Researcher: How does a binder cover a surface where oily side chains lie among lysines and arginines, without stranding those charges? The target is cytochrome c oxidase assembly factor 6 from Paragonimus, possibly one domain of it, and the binder is a 93-residue minibinder.

Target: MNTKLLKKSGREKCWSARDVYWNCVTQILSQPENAQLTEPEVRKKCSKERELYEDACPGVWVTLFDQKREFELFKAQKFEEDLKSAMTGRRTG

Starting binder: SEEIDEVLESLAKHRISANNSMFYMPPEPFIERFKELVEKSKKVTGLDVSKFEEYVEILRRNAGRKMIAMVLLLTFGSELIEFLLARLDKLEQ

This is the structural model for those sequences.
């Protein structure tokens, strides 16, 4: 698949499909009965949305958006205080 | 324009590479590449990228703290991508 970012209409389709997929994932995980689902399990429940997302977006951008979603969780869990200190040039705490 | 698309693709690939290398590679080559991409972003778009020029200095200041530097790099890379994407519609009108 072409790795280039698409023209405006293609970008709108890609971004819309991305948002539809991640909204599906968020909605599934917001339900108490689903809170324990693993990423593969949630992806399967949103498989139609996942297919449309991967079809609408260049592969590089799917990889980027997936990594960004996962990274935000990692960052919040591990480094939040240290990152704030590093941004300001001071240690907090 | 096609030059803006090339910058965005380069930023995406850089962030993907940095994310994949976060635990294995030193941050300095990624920091210097990010600086190059900030400069290219300014040249291609004419936008005020001074915030990202400051981010380069924060990254350099923290290069001796490998994990902090890489986490900041991934964060700042995403911010620059989002900054450019948010302005793409105006630049292409």
């Amino acid at each position: 698949m072409n790795t280039k970012l698409l023209k405006k209409s293609g970008r709108e389709k890609c971004w819309s499909a991305r948002d539809v997929y991640w909204n599906c994932v968020t909605q599934i995980l917001s339900q108490p009965e689903n809170a324990q689902l693993t990423e593969p399990e949630v992806r399967k429940k949103c498989s139609k949305e996942r297919e449309l997302y991967e079809d609408a977006c260049p592969g590089v951008w799917v990889t980027l958006f997936d990594q960004k979603r996962e990274f935000e969780l990692f960052k919040a869990q591990k480094f939040e205080e240290d990152l704030k200190s590093a941004m300001t040039g001071r240690r907090t705490g | 324009s096609e030059e803006i698309d090339e910058v965005l693709e380069s930023l995406a690939k850089h962030r993907i590479s940095a994310n994949n290398s976060m635990f294995y590679m030193p941050p300095e080559p990624f920091i210097e590449r990010f600086k190059e991409l900030v400069e290219k972003s300014k040249k291609v778009t004419g936008l005020d990228v001074s915030k990202f020029e400051e981010y380069v200095e924060i990254l350099r200041r923290n290069a001796g703290r490998k994990m902090i530097a890489m986490v900041l790099l991934l964060t700042f890379g995403s911010e620059l991508i989002e900054f450019l994407l948010a302005r793409l519609d105006k630049l292409e009108q």

Modeller: All structures and binding effects here are computed, not measured. Binder helices 1 and 4 supply most contacts, meeting the target's Trp61, Leu64 and Phe71, while acidic side chains pair with its Arg11 and Lys68. Each round alters the parent, the best binder so far.

Researcher: What does Leu85Phe do, in helix 4?

Modeller: Predicted affinity is far lower. Leucine rests against target Trp15 and Trp61, whereas the variant has no reliable bound position. The ring may fit poorly there.

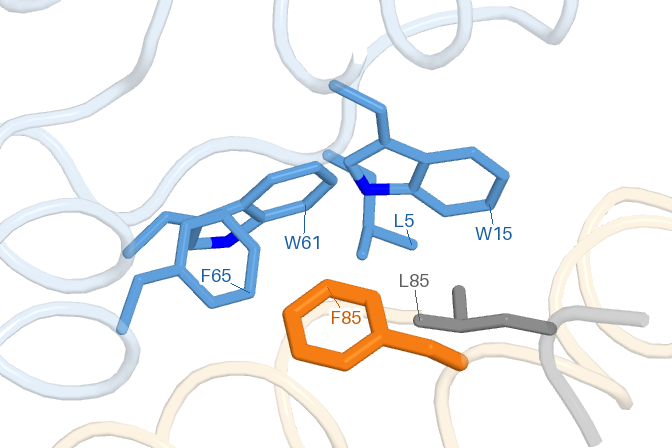
Leu85Phe near target Trp15 and Trp61, with the old side chain gray, the new one orange and target residues blue. Dashes in these pictures mark polar contacts in a single prediction; the text goes by what most predictions agree on, which may be fewer bonds.

Researcher: And Leu85Tyr, with Phe76Ile in the same helix and Arg65Phe in a loop?

Modeller: A large predicted loss. In the parent, Phe76 meets target Met87 and Arg65 lies near target Arg91. The variant cannot be placed confidently; another ring at position 85 is a suspect, but any of the three could contribute.

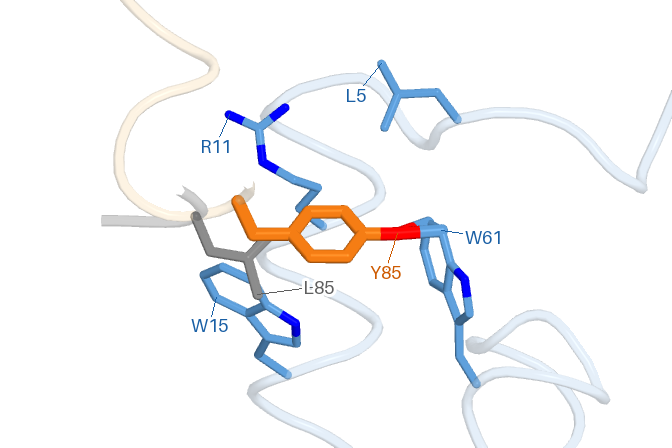
Leu85Tyr beside target Trp15 and Trp61.

Researcher: What about Met22Gln in helix 1, Asn62Ile in helix 3 and Phe76Leu?

Modeller: Computed binding goes down. Ile62 gains contact with target Ala86, but positions 22 and 76 release target Phe74 and Met87, and binder Arg61 loses its hydrogen bond to the Ala86 backbone. Those losses probably outweigh the gain.

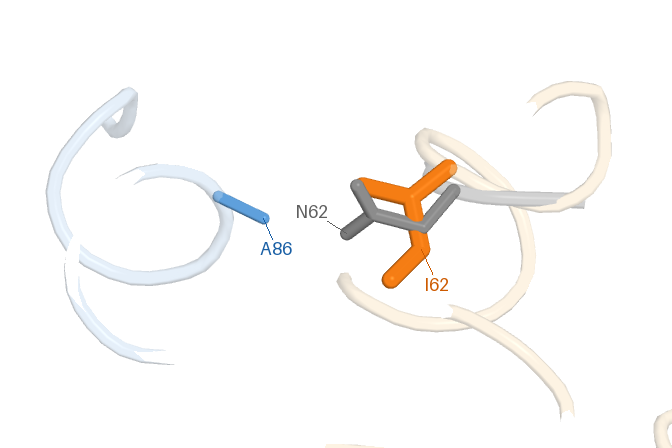
Asn62Ile beside target Ala86.

Researcher: Asn62Leu alone?

Modeller: Predicted affinity is essentially unchanged, so the parent stays. Asparagine only grazes target Ala86, and leucine finds no lasting partner. The same Arg61 hydrogen bond disappears, suggesting it is dispensable.

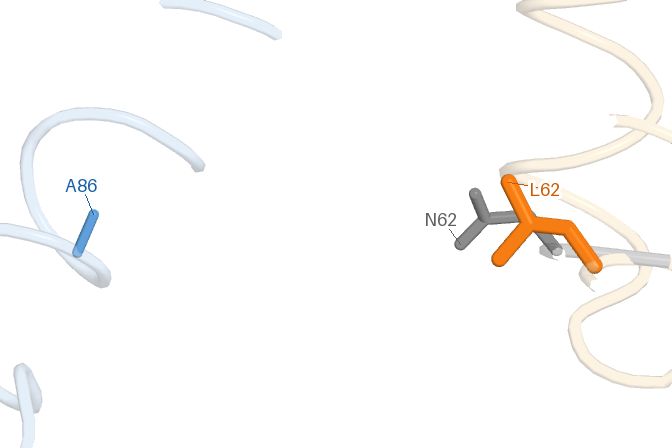
Asn62Leu with target Ala86.

Researcher: How does Glu92Asp fare, at the end of helix 4?

Modeller: It is expected to hurt greatly. Glutamate forms a salt bridge with target Arg11; with aspartate, no dependable complex emerges. The charge is identical but the side chain is one carbon shorter, so reach may matter.

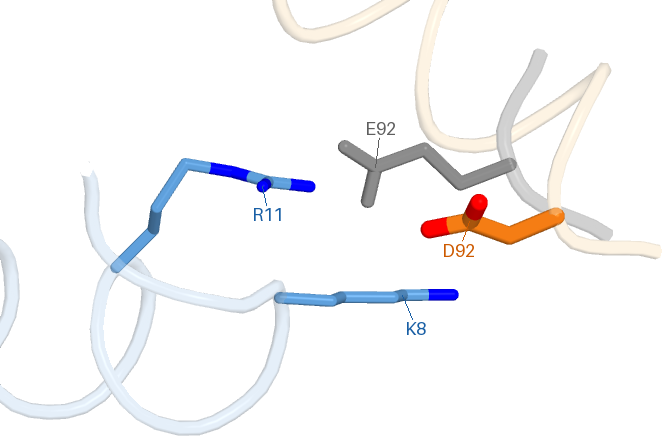
Glu92Asp near target Lys8 and Arg11.

Researcher: And Ile58Phe, in helix 3?

Modeller: Computed binding goes down sharply. Isoleucine merely brushes target Ala86 and Met87, and the variant's placement is uncertain. Such slight contacts do not explain the loss.

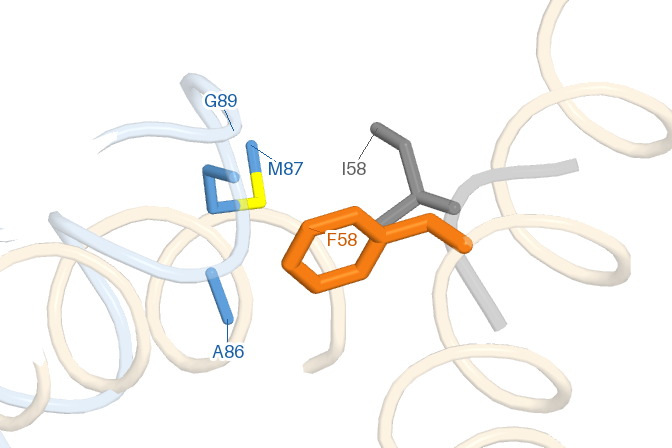
Ile58Phe overlaid on the parent's pose, near target Ala86 and Met87.

Researcher: What happens with Leu85Ile?

Modeller: Predicted affinity is much lower, with no trustworthy pose. Isoleucine matches leucine's size but branches nearer the backbone. Taken with the aromatic variants, this suggests that the spot by target Trp15 and Trp61 selects for shape as well as hydrophobicity.

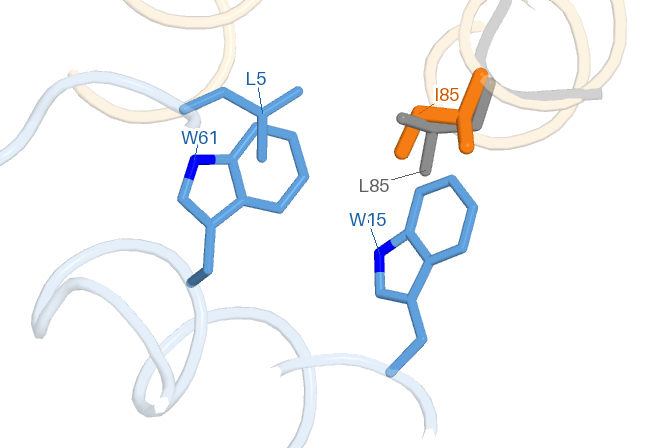
Leu85Ile overlaid on the parent's pose, by target Trp15 and Trp61.

Researcher: Leu8Asn, in helix 1?

Modeller: The modelled interface deteriorates severely. Leucine lies against target Leu5 and Trp61, while the variant has no convincing bound arrangement. A polar amide is probably a poor partner for those oily groups.

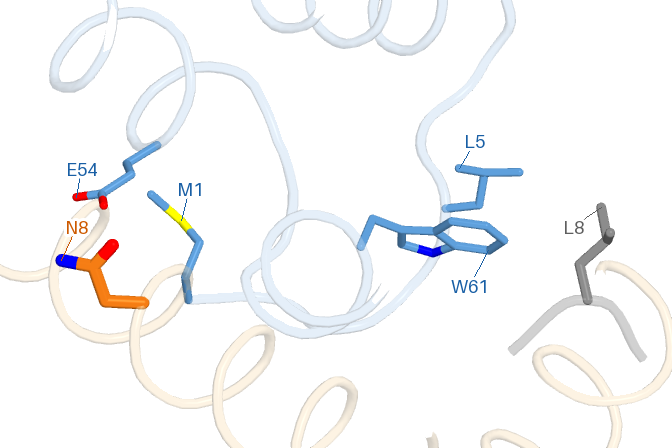
Leu8Asn superimposed on the parent's pose, near target Leu5 and Trp61.

Researcher: What of Glu9Gln and Arg15Phe in helix 1, with Ser78Asn in helix 4?

Modeller: A predicted gain, and this becomes the parent. Arg15 touched only target Leu64; Phe15 spreads across target Leu64, Gln67, Lys68 and Phe71. Gln9 remains peripheral, Asn78 keeps serine's contact with Lys68, and binder Asn19 gains a hydrogen bond to Gln67. The ring's broader packing is a plausible cause, though no substitution is isolated.

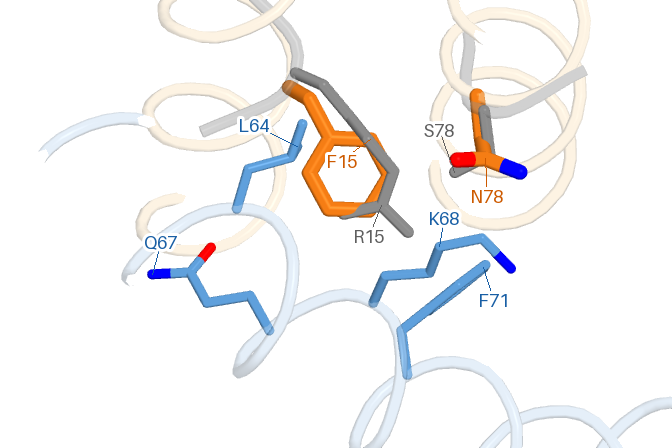
Arg15Phe and Ser78Asn with target Leu64, Gln67, Lys68 and Phe71.

Researcher: On that parent, what do Asn62Phe and the helix 4 substitutions Ile68Asn and Thr75Lys do?

Modeller: Together they are expected to hurt badly. Phe62 reaches target Ala86, but position 68 abandons target Phe79 and Asp82. Binder position 75 trades a hydrogen bond to target Lys75 for contact with Phe71, bringing positive charge to an already lysine-rich target helix.

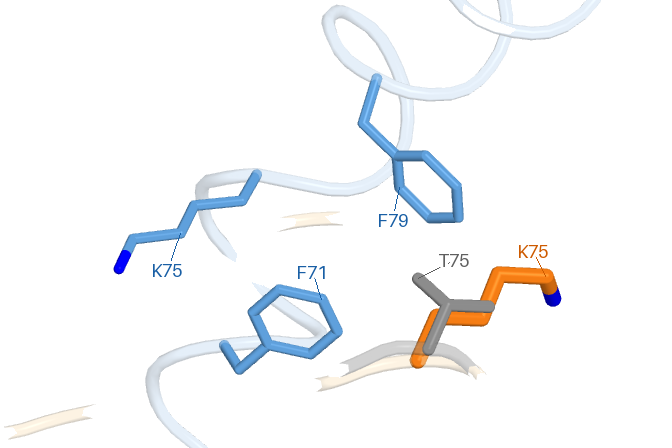
Thr75Lys near target Phe71, Lys75 and Phe79.

Researcher: Ile4Leu and Ala12Asp in helix 1, plus Asn78Asp?

Modeller: Computed binding goes far down. Position 4 has no stable contact either way. Position 12 moves from target Trp61 to Leu64, and binder Leu8 also loses Trp61. Asp78 gains a salt bridge to target Lys68 but sits near target Glu72. Repulsion there, or burying Asp12's charge, could be costly.

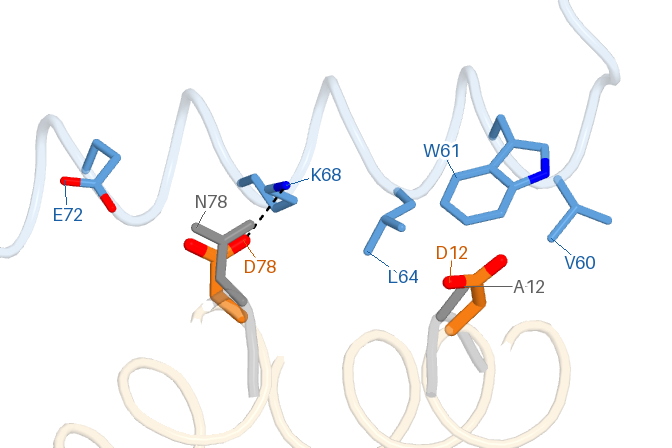
Ala12Asp and Asn78Asp with target Trp61, Leu64, Lys68 and Glu72.

Researcher: How about Asn19Asp in helix 1, with Met67Gln and Asn78His in helix 4?

Modeller: Predicted affinity is lower. Asp19 still touches target Gln67 but loses the hydrogen bond, and binder position 67 leaves target Phe79. His78 stays against target Lys68, while binder Phe15 loses most of its packing. The blame cannot be divided.

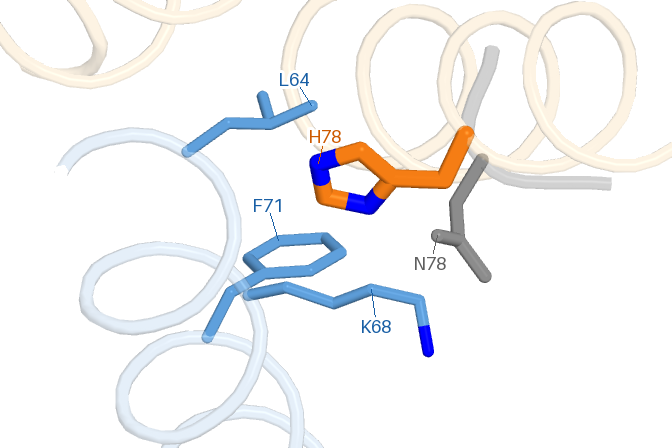
Asn78His near target Leu64, Lys68 and Phe71.

Researcher: And the round combining Asn62Gln, Leu74His and Glu92Gln?

Modeller: A large predicted loss. Gln62 has no steady partner. His74, in helix 4, keeps target Phe71 and adds Lys68, but binder Phe15 loses target Gln67 and Phe71. Gln92 replaces the salt bridge with hydrogen bonds to target Arg11 and nearby backbone, which may not compensate.

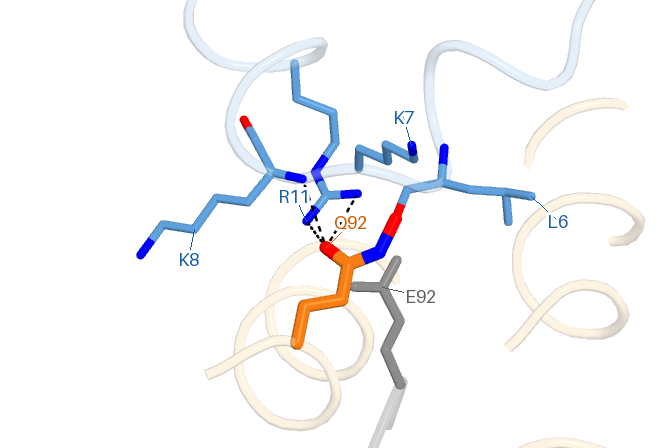
Glu92Gln near target Leu6, Lys8 and Arg11, with the parent overlaid on the new pose.

Researcher: What about Met22Ile, Leu74Asp and Asn78Gln?

Modeller: The modelled interface deteriorates greatly. Position 22 switches from target Phe74 to Phe71. Target Lys68 gains a salt bridge from Asp74 and a hydrogen bond from Gln78, but Asp74 also approaches target Glu72. The binder shifts and its Phe15 loses most contacts, so new polar pairs apparently come at packing's expense.

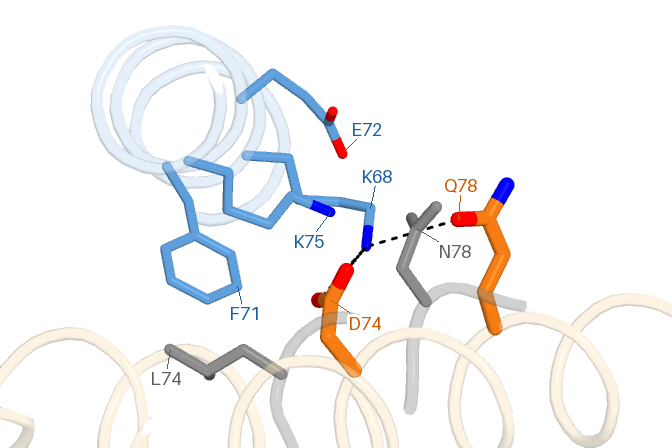
Leu74Asp and Asn78Gln with target Lys68, Phe71 and Glu72.

Researcher: Asn62Ile with Leu72Thr and Leu74Val?

Modeller: Predicted affinity is far lower. Ile62 makes no persistent contact, and Thr72, in helix 4, gives up leucine's hold on target Leu83 and Met87. Val74 still meets target Phe71, yet binder Phe15 again loses packing. Shortening both leucines may leave gaps.

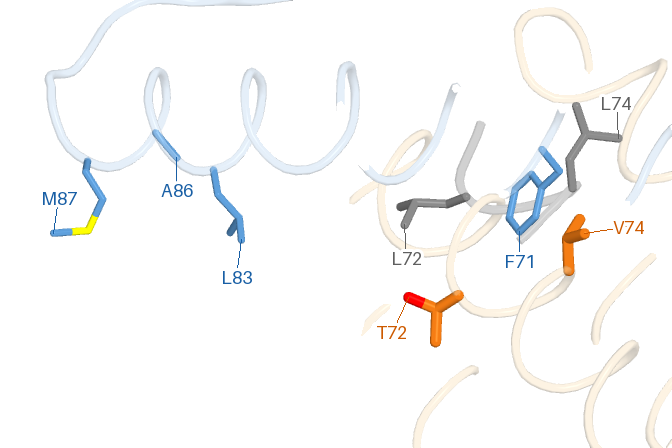
Leu74Val and Leu72Thr with target Phe71, Leu83 and Met87.

Researcher: What does Asp5Tyr do, early in helix 1?

Modeller: Computed binding goes up, making this the new parent. Aspartate scarcely reached target Thr3. Tyrosine lies against target Met1, Leu5 and Leu6 and hydrogen-bonds to the Asn2 backbone, while binder Gln9 gains a hydrogen bond to target Trp61. A large ring with a polar tip seems suited to this partly hydrophobic loop.

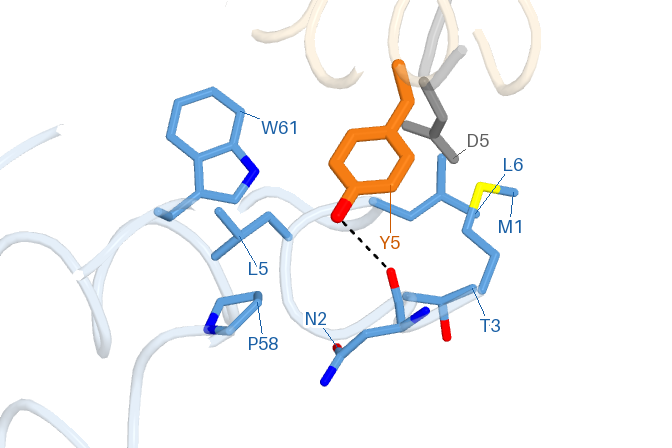
Asp5Tyr among target Met1, Asn2, Leu5 and Leu6.

Researcher: And Leu8Val?

Modeller: Computed binding holds about level, and the parent keeps leucine. Both residues touch target Trp61, although binder Ile81 loses contacts in the variant. Given asparagine's result on the starting binder, hydrophobicity may matter more here than exact size.

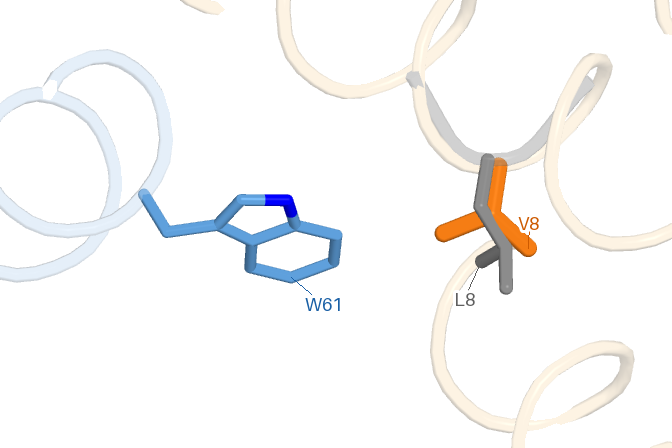
Leu8Val beside target Trp61.

Researcher: Leu74Gln by itself?

Modeller: It is expected to hurt substantially. Glutamine preserves contact with target Phe71, but binder Phe15 loses target Gln67, Lys68 and Phe71. Every variant replacing Leu74 disturbs Phe15, and this one does so alone, suggesting that leucine helps seat the ring.

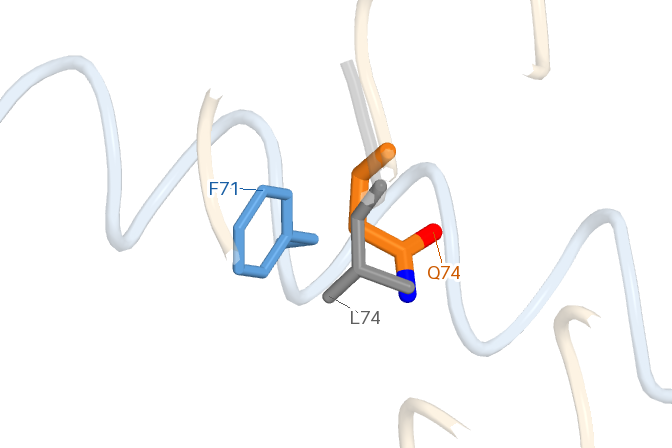
Leu74Gln beside target Phe71.

Researcher: What about Arg65Asn, in the loop before helix 4?

Modeller: Predicted affinity is about the same, so it is not kept. Asparagine removes a positive charge near target Arg91 and makes no steady contact. That repulsion probably costs little.

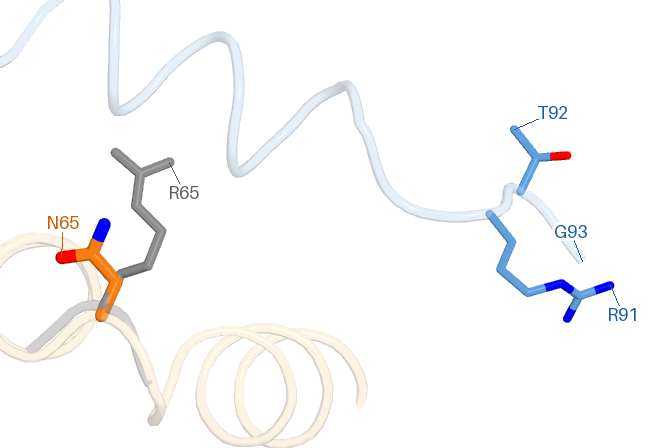
Arg65Asn near target Arg91.

Researcher: Which design comes out best?

Modeller: The one carrying Asp5Tyr, Glu9Gln, Arg15Phe and Ser78Asn. Its predicted binding is far better than the starting binder's, and its interface is modelled with confidence.

Final binder: SEEIYEVLQSLAKHFISANNSMFYMPPEPFIERFKELVEKSKKVTGLDVSKFEEYVEILRRNAGRKMIAMVLLLTFGNELIEFLLARLDKLEQ

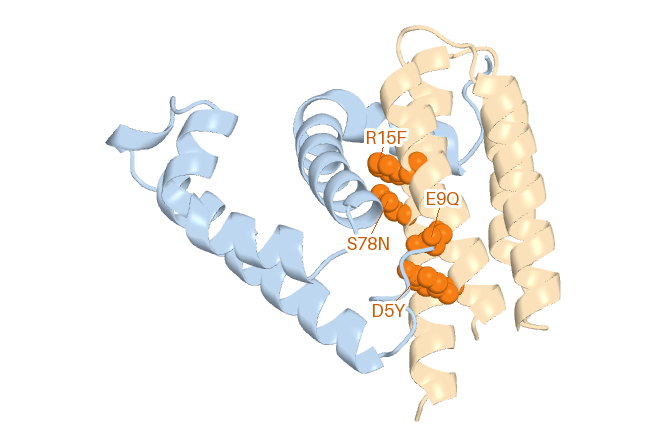
The final complex, with the target pale blue, the binder pale orange and the substituted side chains as orange spheres.

Researcher: So what does this target want from a binder?

Modeller: The predictions favor well-fitted hydrophobic packing bordered by polar partners. On binder helix 1, that means tyrosine at 5 for the target's N-terminal loop, a nonpolar residue at 8 for its Trp61, probably phenylalanine at 15 for its Leu64 to Phe71 stretch, and asparagines at 19 and 20 for its Gln67.

On helix 4, they favor leucine at 74 against target Phe71, leucine at 85 against target Trp15, and glutamate at 92 to reach target Arg11. Hydrophobic residues at 72 and 76 also appear useful near target Met87, though that evidence comes from combined substitutions.

They disfavor reshaping Leu85, shortening Glu92, phenylalanine at 58, and polar residues at 8 or 74. Added salt bridges to target Lys68 bring no predicted gain in variants that also lose packing and put an acid near target Glu72.